# Tuning a minibinder against an actinomycete toxin

The target, a toxin from Actinomycetes (possibly a single domain of it): MSFFDDDTAQPEEDFDRIEVDMTIKASVEDVWGIVAEPGWWVNDGPVGDHEVTRDEHGYYRVNDPEAGEWLVEKGDEDPMDIVSFRWYPLASDELPEDASTSIEISLSEEGSGIAVHVEESGFSAIAEDDASARSICEDELAMWEVALAAVKAHLEA

The starting binder, 89 residues long: HSRRRLTRRERELEARIKEAIIALIEEYPAGNEGLAERGEELIELIRRSEDGGEIAEATRRFKNAVDRVRRSFKIKLFVLLKALRRVQE

This is the structural model for those sequences.
């Protein structure tokens, strides 16, 4: 009899969203003070200041001298629990309405520390095809891993 | 016909998007000034430092900065390319 095939395997990877988790041995207040700031993830160096201004429309303009300027819209938050952002790759009002991704960061207790859960989604809307969406998705996953590791190193030092 | 004519506003927007794409391409890889400065600082540290742990950490941070710039370039380019095709359709 013929072998069953892998069509019953898990669905193909979802290139519209990613999830990353990191447990940080610090107080919820210390973790929140970093991850609730708009655009904290843009810097890959030591956790610290980055140039952030708020424009006349309420967007945060986050400027990184190496990675460029980004727009971030801060959404709803429940302090010490969950915050959302919308992240715009293009920081220009003069170009057409640009695609954006949605970011959600939530905290929960895990052992003696805080589990940070990050979701980012919307890659299919900003990418022109599946290959581009996959490429962006993989890059963003790597970015979040580096960013969360930097926060962990900072707070656990 | 299947192709549509662009309005004057659409042609102007198309031109601005093309200029933004060209600017990205010219800036990368012609050298990011901030990244170049960090590279020079890393080289100076390597020359003067007797602490391999210090060198390894600085090298890791520099590599991460290089990777971040490449990711930033790619996502901005992909968004611009999608915007261009949308205008031209």
């Amino acid at each position: 009899m013929s072998f069953f095939d892998d069509d019953t395997a898990q669905p193909e990877e979802d290139f519209d969203r990613i999830e990353v988790d990191m447990t940080i041995k610090a107080s919820v207040e210390d973790v929140w003070g970093i991850v609730a700031e708009p655009g904290w993830w843009v810097n890959d160096g030591p956790v610290g200041d980055h140039e952030v201004t708020r424009d006349e429309h309420g967007y945060y303009r986050v400027n990184d001298p190496e990675a460029g300027e980004w727009l971030v819209e801060k959404g709803d938050e429940d302090p010490m629990d969950i915050v959302s952002f919308r992240w715009y790759p293009l920081a220009s009002d003069e170009l057409p309405e640009d695609a954006s991704t949605s970011i959600e960061i939530s905290l929960s207790e895990e052992g003696s520390g805080i589990a940070v859960h990050v979701e980012e989604s919307g890659f299919s809307a900003i990418a022109e095809d599946d290959a581009s969406a996959r490429s962006i998705c993989e890059d963003e996953l790597a970015m979040w891993e580096v960013a969360l590791a930097a926060v962990k190193a900072h707070l656990e030092a | 016909h299947s192709r549509r004519r662009l309005t004057r506003r659409e042609r102007e927007l198309e031109a601005r998007i093309k200029e933004a794409i060209i600017a990205l391409i010219e800036e990368y890889p012609a050298g990011n000034e901030g990244l170049a400065e960090r590279g020079e600082e890393l080289i100076e540290l390597i020359r003067r430092s007797e602490d391999g742990g210090e060198i390894a950490e600085a090298t890791r941070r520099f590599k991460n900065a290089v990777d971040r710039v490449r990711r930033s370039f790619k996502i901005k380019l992909f968004v611009l390319l999608k915007a261009l095709r949308r205008v031209q359709e």

The binder meets the toxin mainly through its second helix. That helix lies across a hydrophobic patch formed by the target's Trp70, Pro89, Leu90, Ile126 and Ile136, bordered by acidic residues such as Asp44, Asp64, Glu66, Glu128 and Asp139. The binder's first helix reaches the loop carrying target Glu66.

All structures and outcomes here are a model's predictions, plausible but untested by experiment. Each round makes two swaps in the parent sequence, the best binder so far.

## Round 1

Gly34→His + Arg68→Asp scores far below the parent sequence, and the model cannot place the variant with confidence. Gly34, on the first helix, only grazes target Glu66. Arg68, on the second, forms salt bridges with the target's Asp44, Asp64 and Glu66. Putting a negative charge among those acids is the likely problem, though the histidine may contribute.

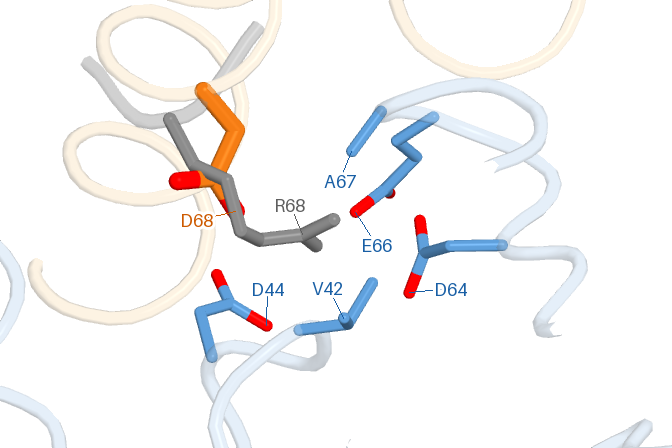
Arg68→Asp beside target Asp44, Asp64 and Glu66, with the old side chain in gray, the new one in orange and the target's residues in blue. Only one of the repeated predictions is pictured each time, with dashes for its possible hydrogen bonds; the text goes by what most predictions agree on, which may be fewer bonds.

## Round 2

Ile17→Val + Lys82→Leu scores below the parent. Lys82, late in the second helix, hydrogen-bonds to the target backbone at Ala125 and Ala127 and lies along the stretch from Ala125 to Glu128. Leucine has no polar tip and keeps only the contact with Ile126, which probably explains the drop. Val17, on the first helix, adds just a faint touch on target Leu95.

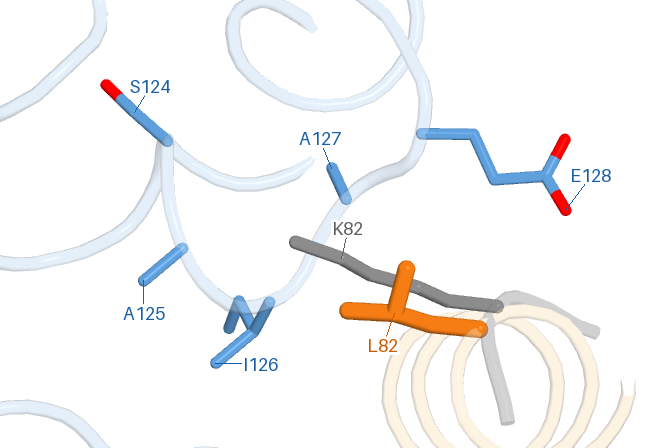
Lys82→Leu next to target residues Ser124 through Glu128.

## Round 3

Ile22→Ala + Leu35→Phe scores above the parent and replaces it. Both positions are on the first helix. Residue 22 has no lasting contact with the target in either form, and Phe35 merely brushes target Glu66, as the leucine did. Binder Lys82 even loses its packing against target Ile126, so the contacts do not explain the gain.

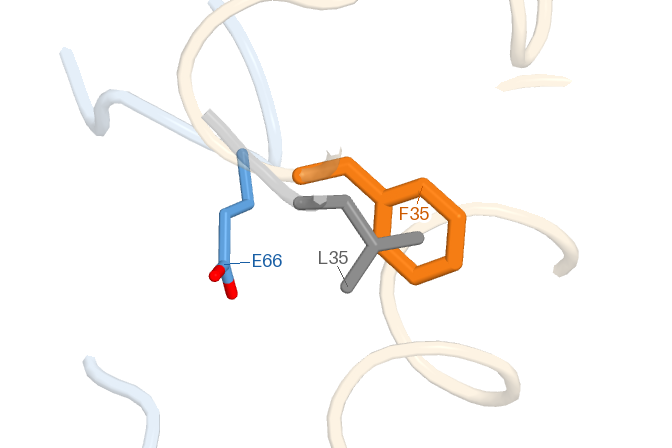
Leu35→Phe near target Glu66.

## Round 4

With Leu80→Ala + Lys82→Ile, the design falls far below the parent and has no reliable docked position. In the parent, Leu80 rests on target Leu90, a contact alanine is probably too short to keep. Isoleucine, like leucine in round 2, cannot make Lys82's side-chain hydrogen bonds. The steeper fall may come from weakening both spots at once.

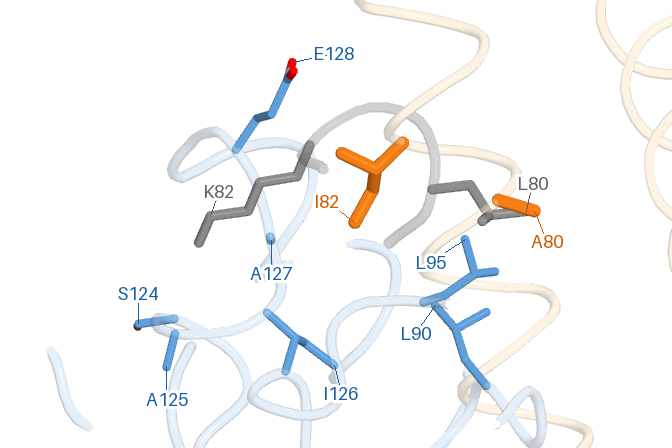
Leu80→Ala + Lys82→Ile laid onto the parent's pose, with target Leu90 and Ser124 through Glu128.

## Round 5

Phe35→Leu + Leu45→Phe scores above the parent and is carried forward. Position 35 returns to leucine, still just skimming target Glu66, while residue 45 on the first helix stays out of steady contact.

The changes appear elsewhere. Binder Asn64, Arg68 and Lys82 gain packing on target Val146, Asp64 and Ile126, respectively. Binder Asn32 loses its hydrogen bond to the backbone of target Glu66, and Lys82 its packing on Glu128. The larger ring at 45 may subtly reposition the helices, but that is a guess.

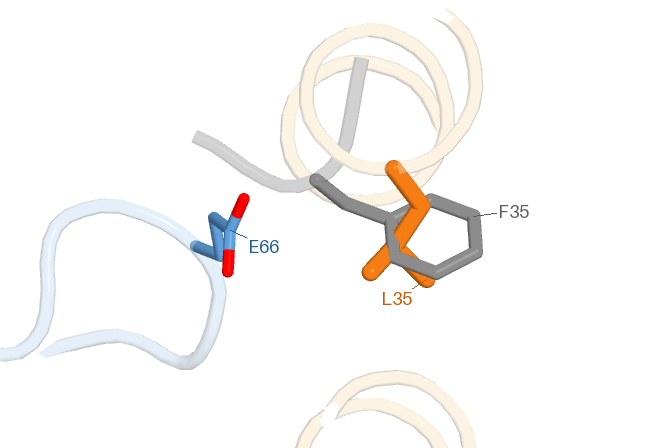
Phe35→Leu near target Glu66.

## Round 6

Arg71→Tyr + Lys76→His lands far below the parent, with no dependable model of the complex. Both sit in the middle of the second helix. Arg71 lies against target Asp139 and Met143 and pairs with Glu140. Lys76 packs on the target's Trp70, Pro89 and Leu90 while hydrogen-bonding to the backbone of Glu69 and Pro89. Rigid, largely uncharged rings seem poor substitutes for these long, flexible, positive chains.

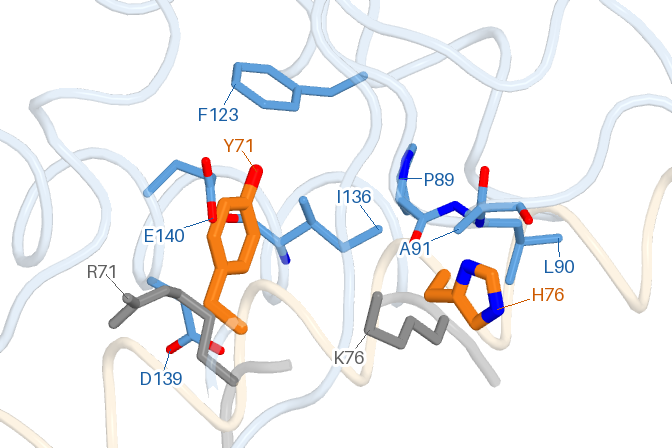
Arg71→Tyr + Lys76→His laid onto the parent's pose, near target Pro89, Leu90, Asp139 and Glu140.

## Round 7

Arg71→Ile + Lys76→Pro also scores far below the parent, and its placement is uncertain. Isoleucine cannot form a salt bridge with target Glu140. Proline removes the lysine's reach and tends to kink a helix. Either could be enough.

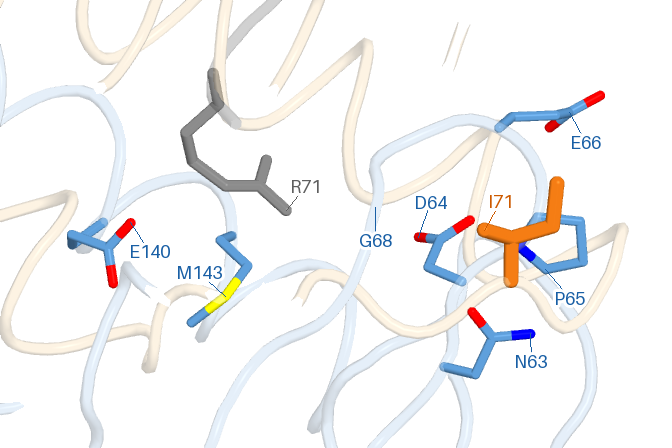
Arg71→Ile laid onto the parent's pose, near target Glu66, Glu140 and Met143.

## Round 8

Ile25→Val + Gly34→Phe scores about level with the parent, which stays. Residue 25, on the first helix, has no steady target contact either way. Phe34 packs against target Pro65 and Glu66, where glycine hardly reached. Meanwhile, binder Arg70 loses its salt bridge to target Asp139, and Lys82 trades packing on Ile126 for Glu128. The gains and losses may simply cancel.

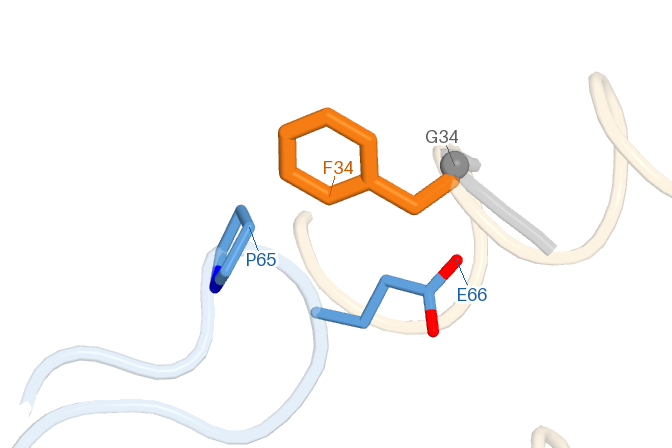
Gly34→Phe beside target Pro65 and Glu66.

## Round 9

Lys74→Glu + Lys76→Glu drops far below the parent, leaving the model unsure where the binder sits. In the parent, Lys74 on the second helix hydrogen-bonds to target Ser135 and pairs with Asp139. Glutamate would repel that aspartate, and at 76 it cannot donate a hydrogen bond to a backbone carbonyl. Reversing both charges probably suits this acidic surface badly.

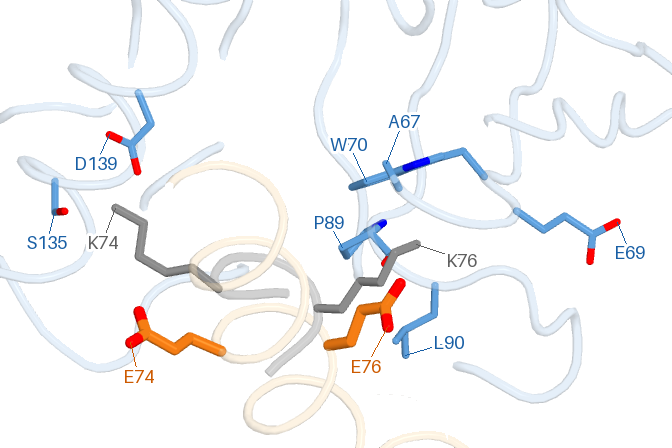
Lys74→Glu + Lys76→Glu with target Glu69, Trp70, Pro89, Ser135 and Asp139.

## Round 10

Arg70→His + Lys74→His scores below the parent. Both original residues form salt bridges from the second helix to target Asp139, and Lys74 also bonds to Ser135. Neither histidine holds a steady contact, presumably because it is shorter and mostly neutral. Binder Val69 gains packing on target Ala67, but Lys76 loses its hydrogen bond to the Pro89 backbone.

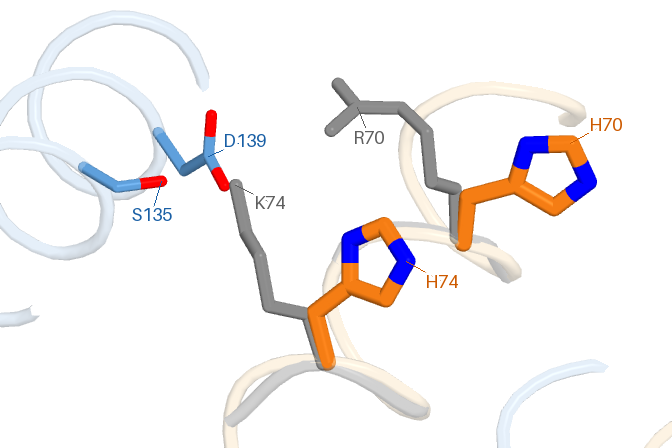
Arg70→His + Lys74→His near target Ser135 and Asp139.

## Round 11

Ile75→Phe + Lys76→Trp comes in far below the parent, without a trustworthy pose. Ile75 sits at the heart of the patch, against the target's Trp70, Pro89, Ile126 and Ile136. Aromatic rings might seem a natural match, but two bulky neighbors may crowd the site, and the charged tip of Lys76 is gone again.

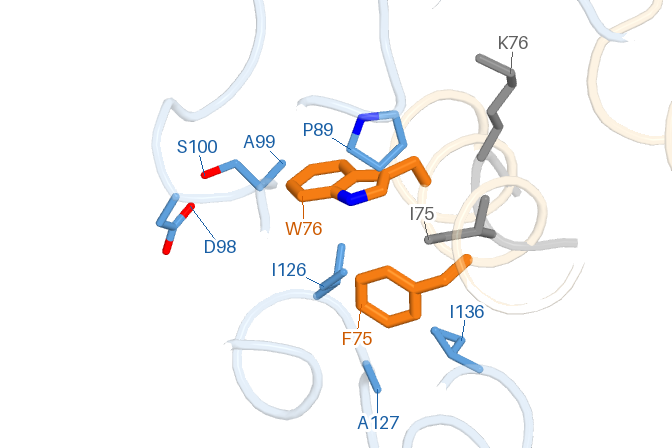
Ile75→Phe + Lys76→Trp laid onto the parent's pose, near target Pro89, Ile126 and Ile136.

## Round 12

Gly34→Lys + Ile75→Lys scores above the parent and takes its place. Lys34 packs on target Glu66 and hydrogen-bonds to the backbone of Pro65. Lys75 keeps the isoleucine's hydrophobic partners and extends to form salt bridges with target Glu120 and Glu140. Its carbon chain appears to stand in for isoleucine while its amine reaches acids next to the patch.

Elsewhere, binder Lys74 and Lys82 gain packing on target Ile136 and Glu128, while Arg68 loses some packing and Lys76 its bond to the Pro89 backbone. Both new lysines add polar contacts, so neither can take sole credit.

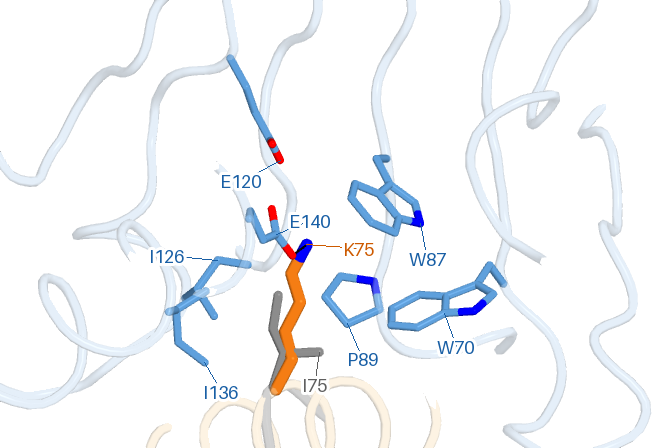
Ile75→Lys among target Trp70, Pro89, Glu120, Ile126, Ile136 and Glu140.

## Round 13

Lys34→Arg + Lys75→Ile scores below the parent. Arg34 keeps the hydrogen bond to the backbone of target Pro65, but packs on that proline instead of Glu66. Ile75 still fills the hydrophobic patch, yet the salt bridges to target Glu120 and Glu140 disappear. This supports a role for the charge at 75, although the arginine swap clouds the comparison.

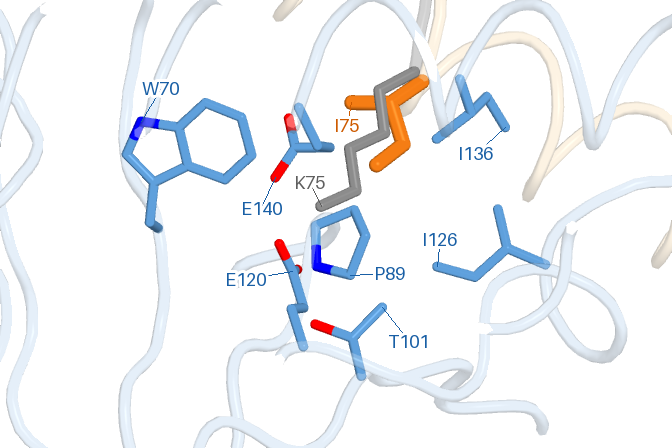
Lys75→Ile with target Trp70, Pro89, Glu120, Ile126, Ile136 and Glu140.

## Round 14

Lys34→Asn + Arg38→Asp falls below the parent. Asn34 preserves the backbone bond to target Pro65 but no longer packs on Glu66. Arg38, a turn further along the first helix, had formed a salt bridge with that glutamate, and aspartate puts a like charge beside it. Repulsion is a likely cause, and binder Asn64 also loses its contact with target Val146.

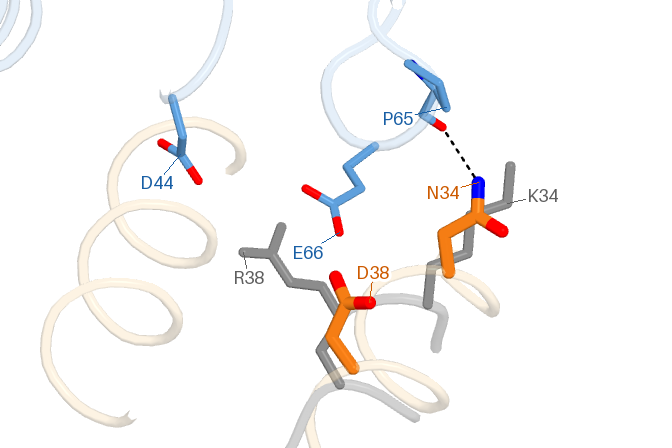
Lys34→Asn + Arg38→Asp near target Asp44, Pro65 and Glu66.

## Round 15

Arg16→Lys + Lys75→Arg scores below the parent, though both swaps conserve charge. Residue 16, on the first helix, keeps its salt bridge to target Glu94. Arg75 still pairs with the target's Glu120 and Glu140 and touches Trp70, and it adds packing on Trp87 and a hydrogen bond to Thr101. However, it leaves Pro89, Ile126 and Ile136, and binder Val79 loses target Leu90. Charge alone seems insufficient: arginine's broad head may fit less well than lysine's slim one.

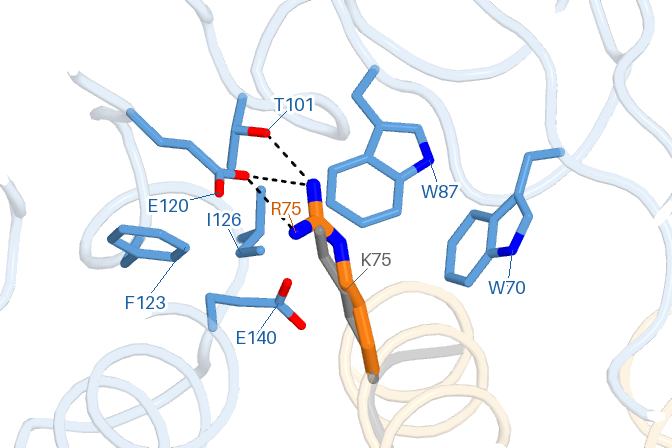
Lys75→Arg with target Trp70, Trp87, Thr101, Glu120, Ile126 and Glu140.

## Round 16

Lys74→Ser + Lys76→Ser scores far below the parent. Ser74 has no steady contact, giving up the target's Ser135, Ile136 and Asp139. Ser76 hydrogen-bonds to the backbone of target Pro89, but loses the bond to Glu69 and the packing on Trp70, Pro89 and Leu90. New contacts from binder Arg61 to target Gly45 and Pro46 do not appear to compensate. Serine is polar, but probably too short for either job.

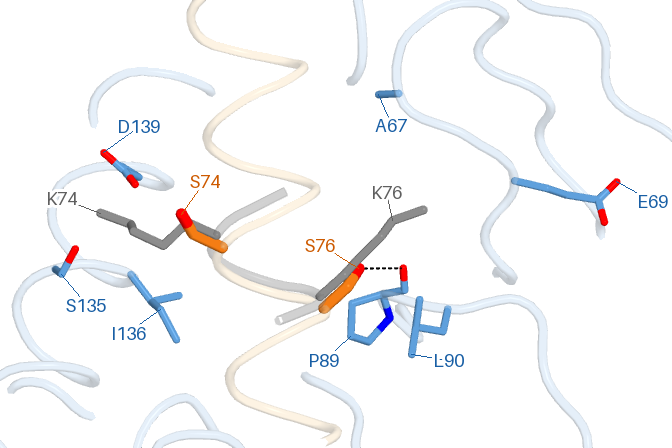
Lys74→Ser + Lys76→Ser with target Glu69, Pro89, Leu90, Ser135, Ile136 and Asp139.

## Round 17

Arg68→Leu + Arg85→His ends up far below the parent, and the model finds no convincing complex. Leucine cannot replace Arg68's salt bridges to the target's Asp44, Asp64 and Glu66. Histidine is unlikely to maintain the one from Arg85, near the end of the second helix, to target Glu128. Together with round 1, this suggests that losing the positive charge at 68 is costly, even without reversing it.

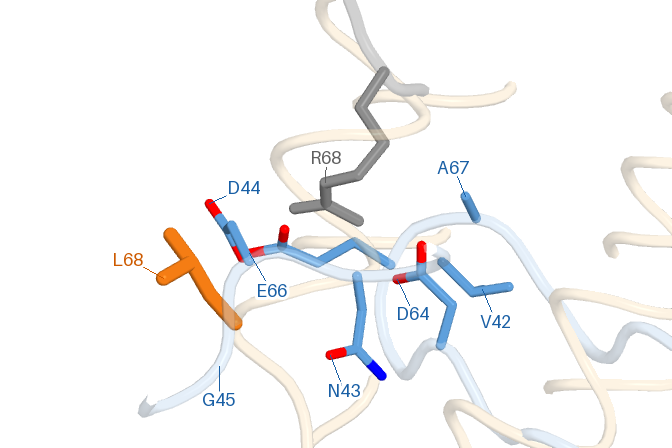
Arg68→Leu laid onto the parent's pose, near target Asn43, Asp44, Asp64 and Glu66.

## What this target wants from a binder

The best design is the one from round 12: HSRRRLTRRERELEARIKEAIAALIEEYPAGNEKLAERGEELIEFIRRSEDGGEIAEATRRFKNAVDRVRRSFKKKLFVLLKALRRVQE

It carries Ile22→Ala + Gly34→Lys + Leu45→Phe + Ile75→Lys, scores far above the starting binder and has a confidently predicted interface.

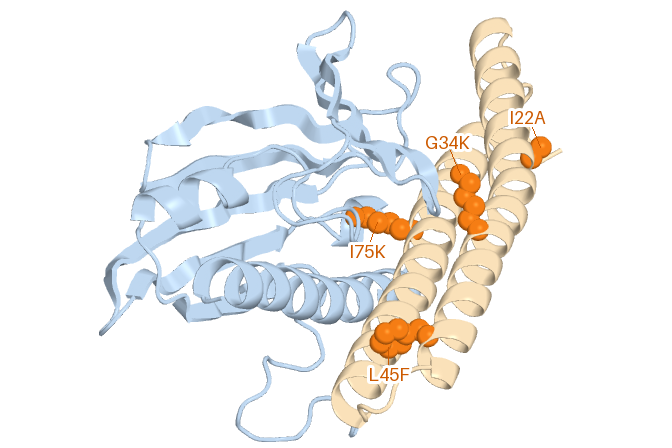
The final complex, with the target in pale blue, the binder in pale orange and the side chains that differ from the start as orange spheres.

The predictions favor long, positive side chains along the second helix. Binder Arg68 meets the target's Asp44, Asp64 and Glu66. Arg70, Arg71 and Lys74 gather around target Asp139, and Arg85 pairs with Glu128. From the first helix, Lys34 and Arg38 engage the target's Pro65–Glu66 loop.

Lysine looks especially useful where packing and polar bonding are needed together. Binder Lys75 crosses the hydrophobic patch to reach target Glu120 and Glu140, while Lys76 and Lys82 lie against the surface and bond to its backbone. Every variant that replaces Lys76 scores far below its parent, though always with a second swap alongside. Binder Phe78, Val79 and Leu80 supply hydrophobic packing, although the first two are never varied.

The predictions argue against acidic residues facing this site, against trading its lysines and arginines for short, aromatic or purely hydrophobic side chains, and against assuming that arginine can stand in for lysine at 75.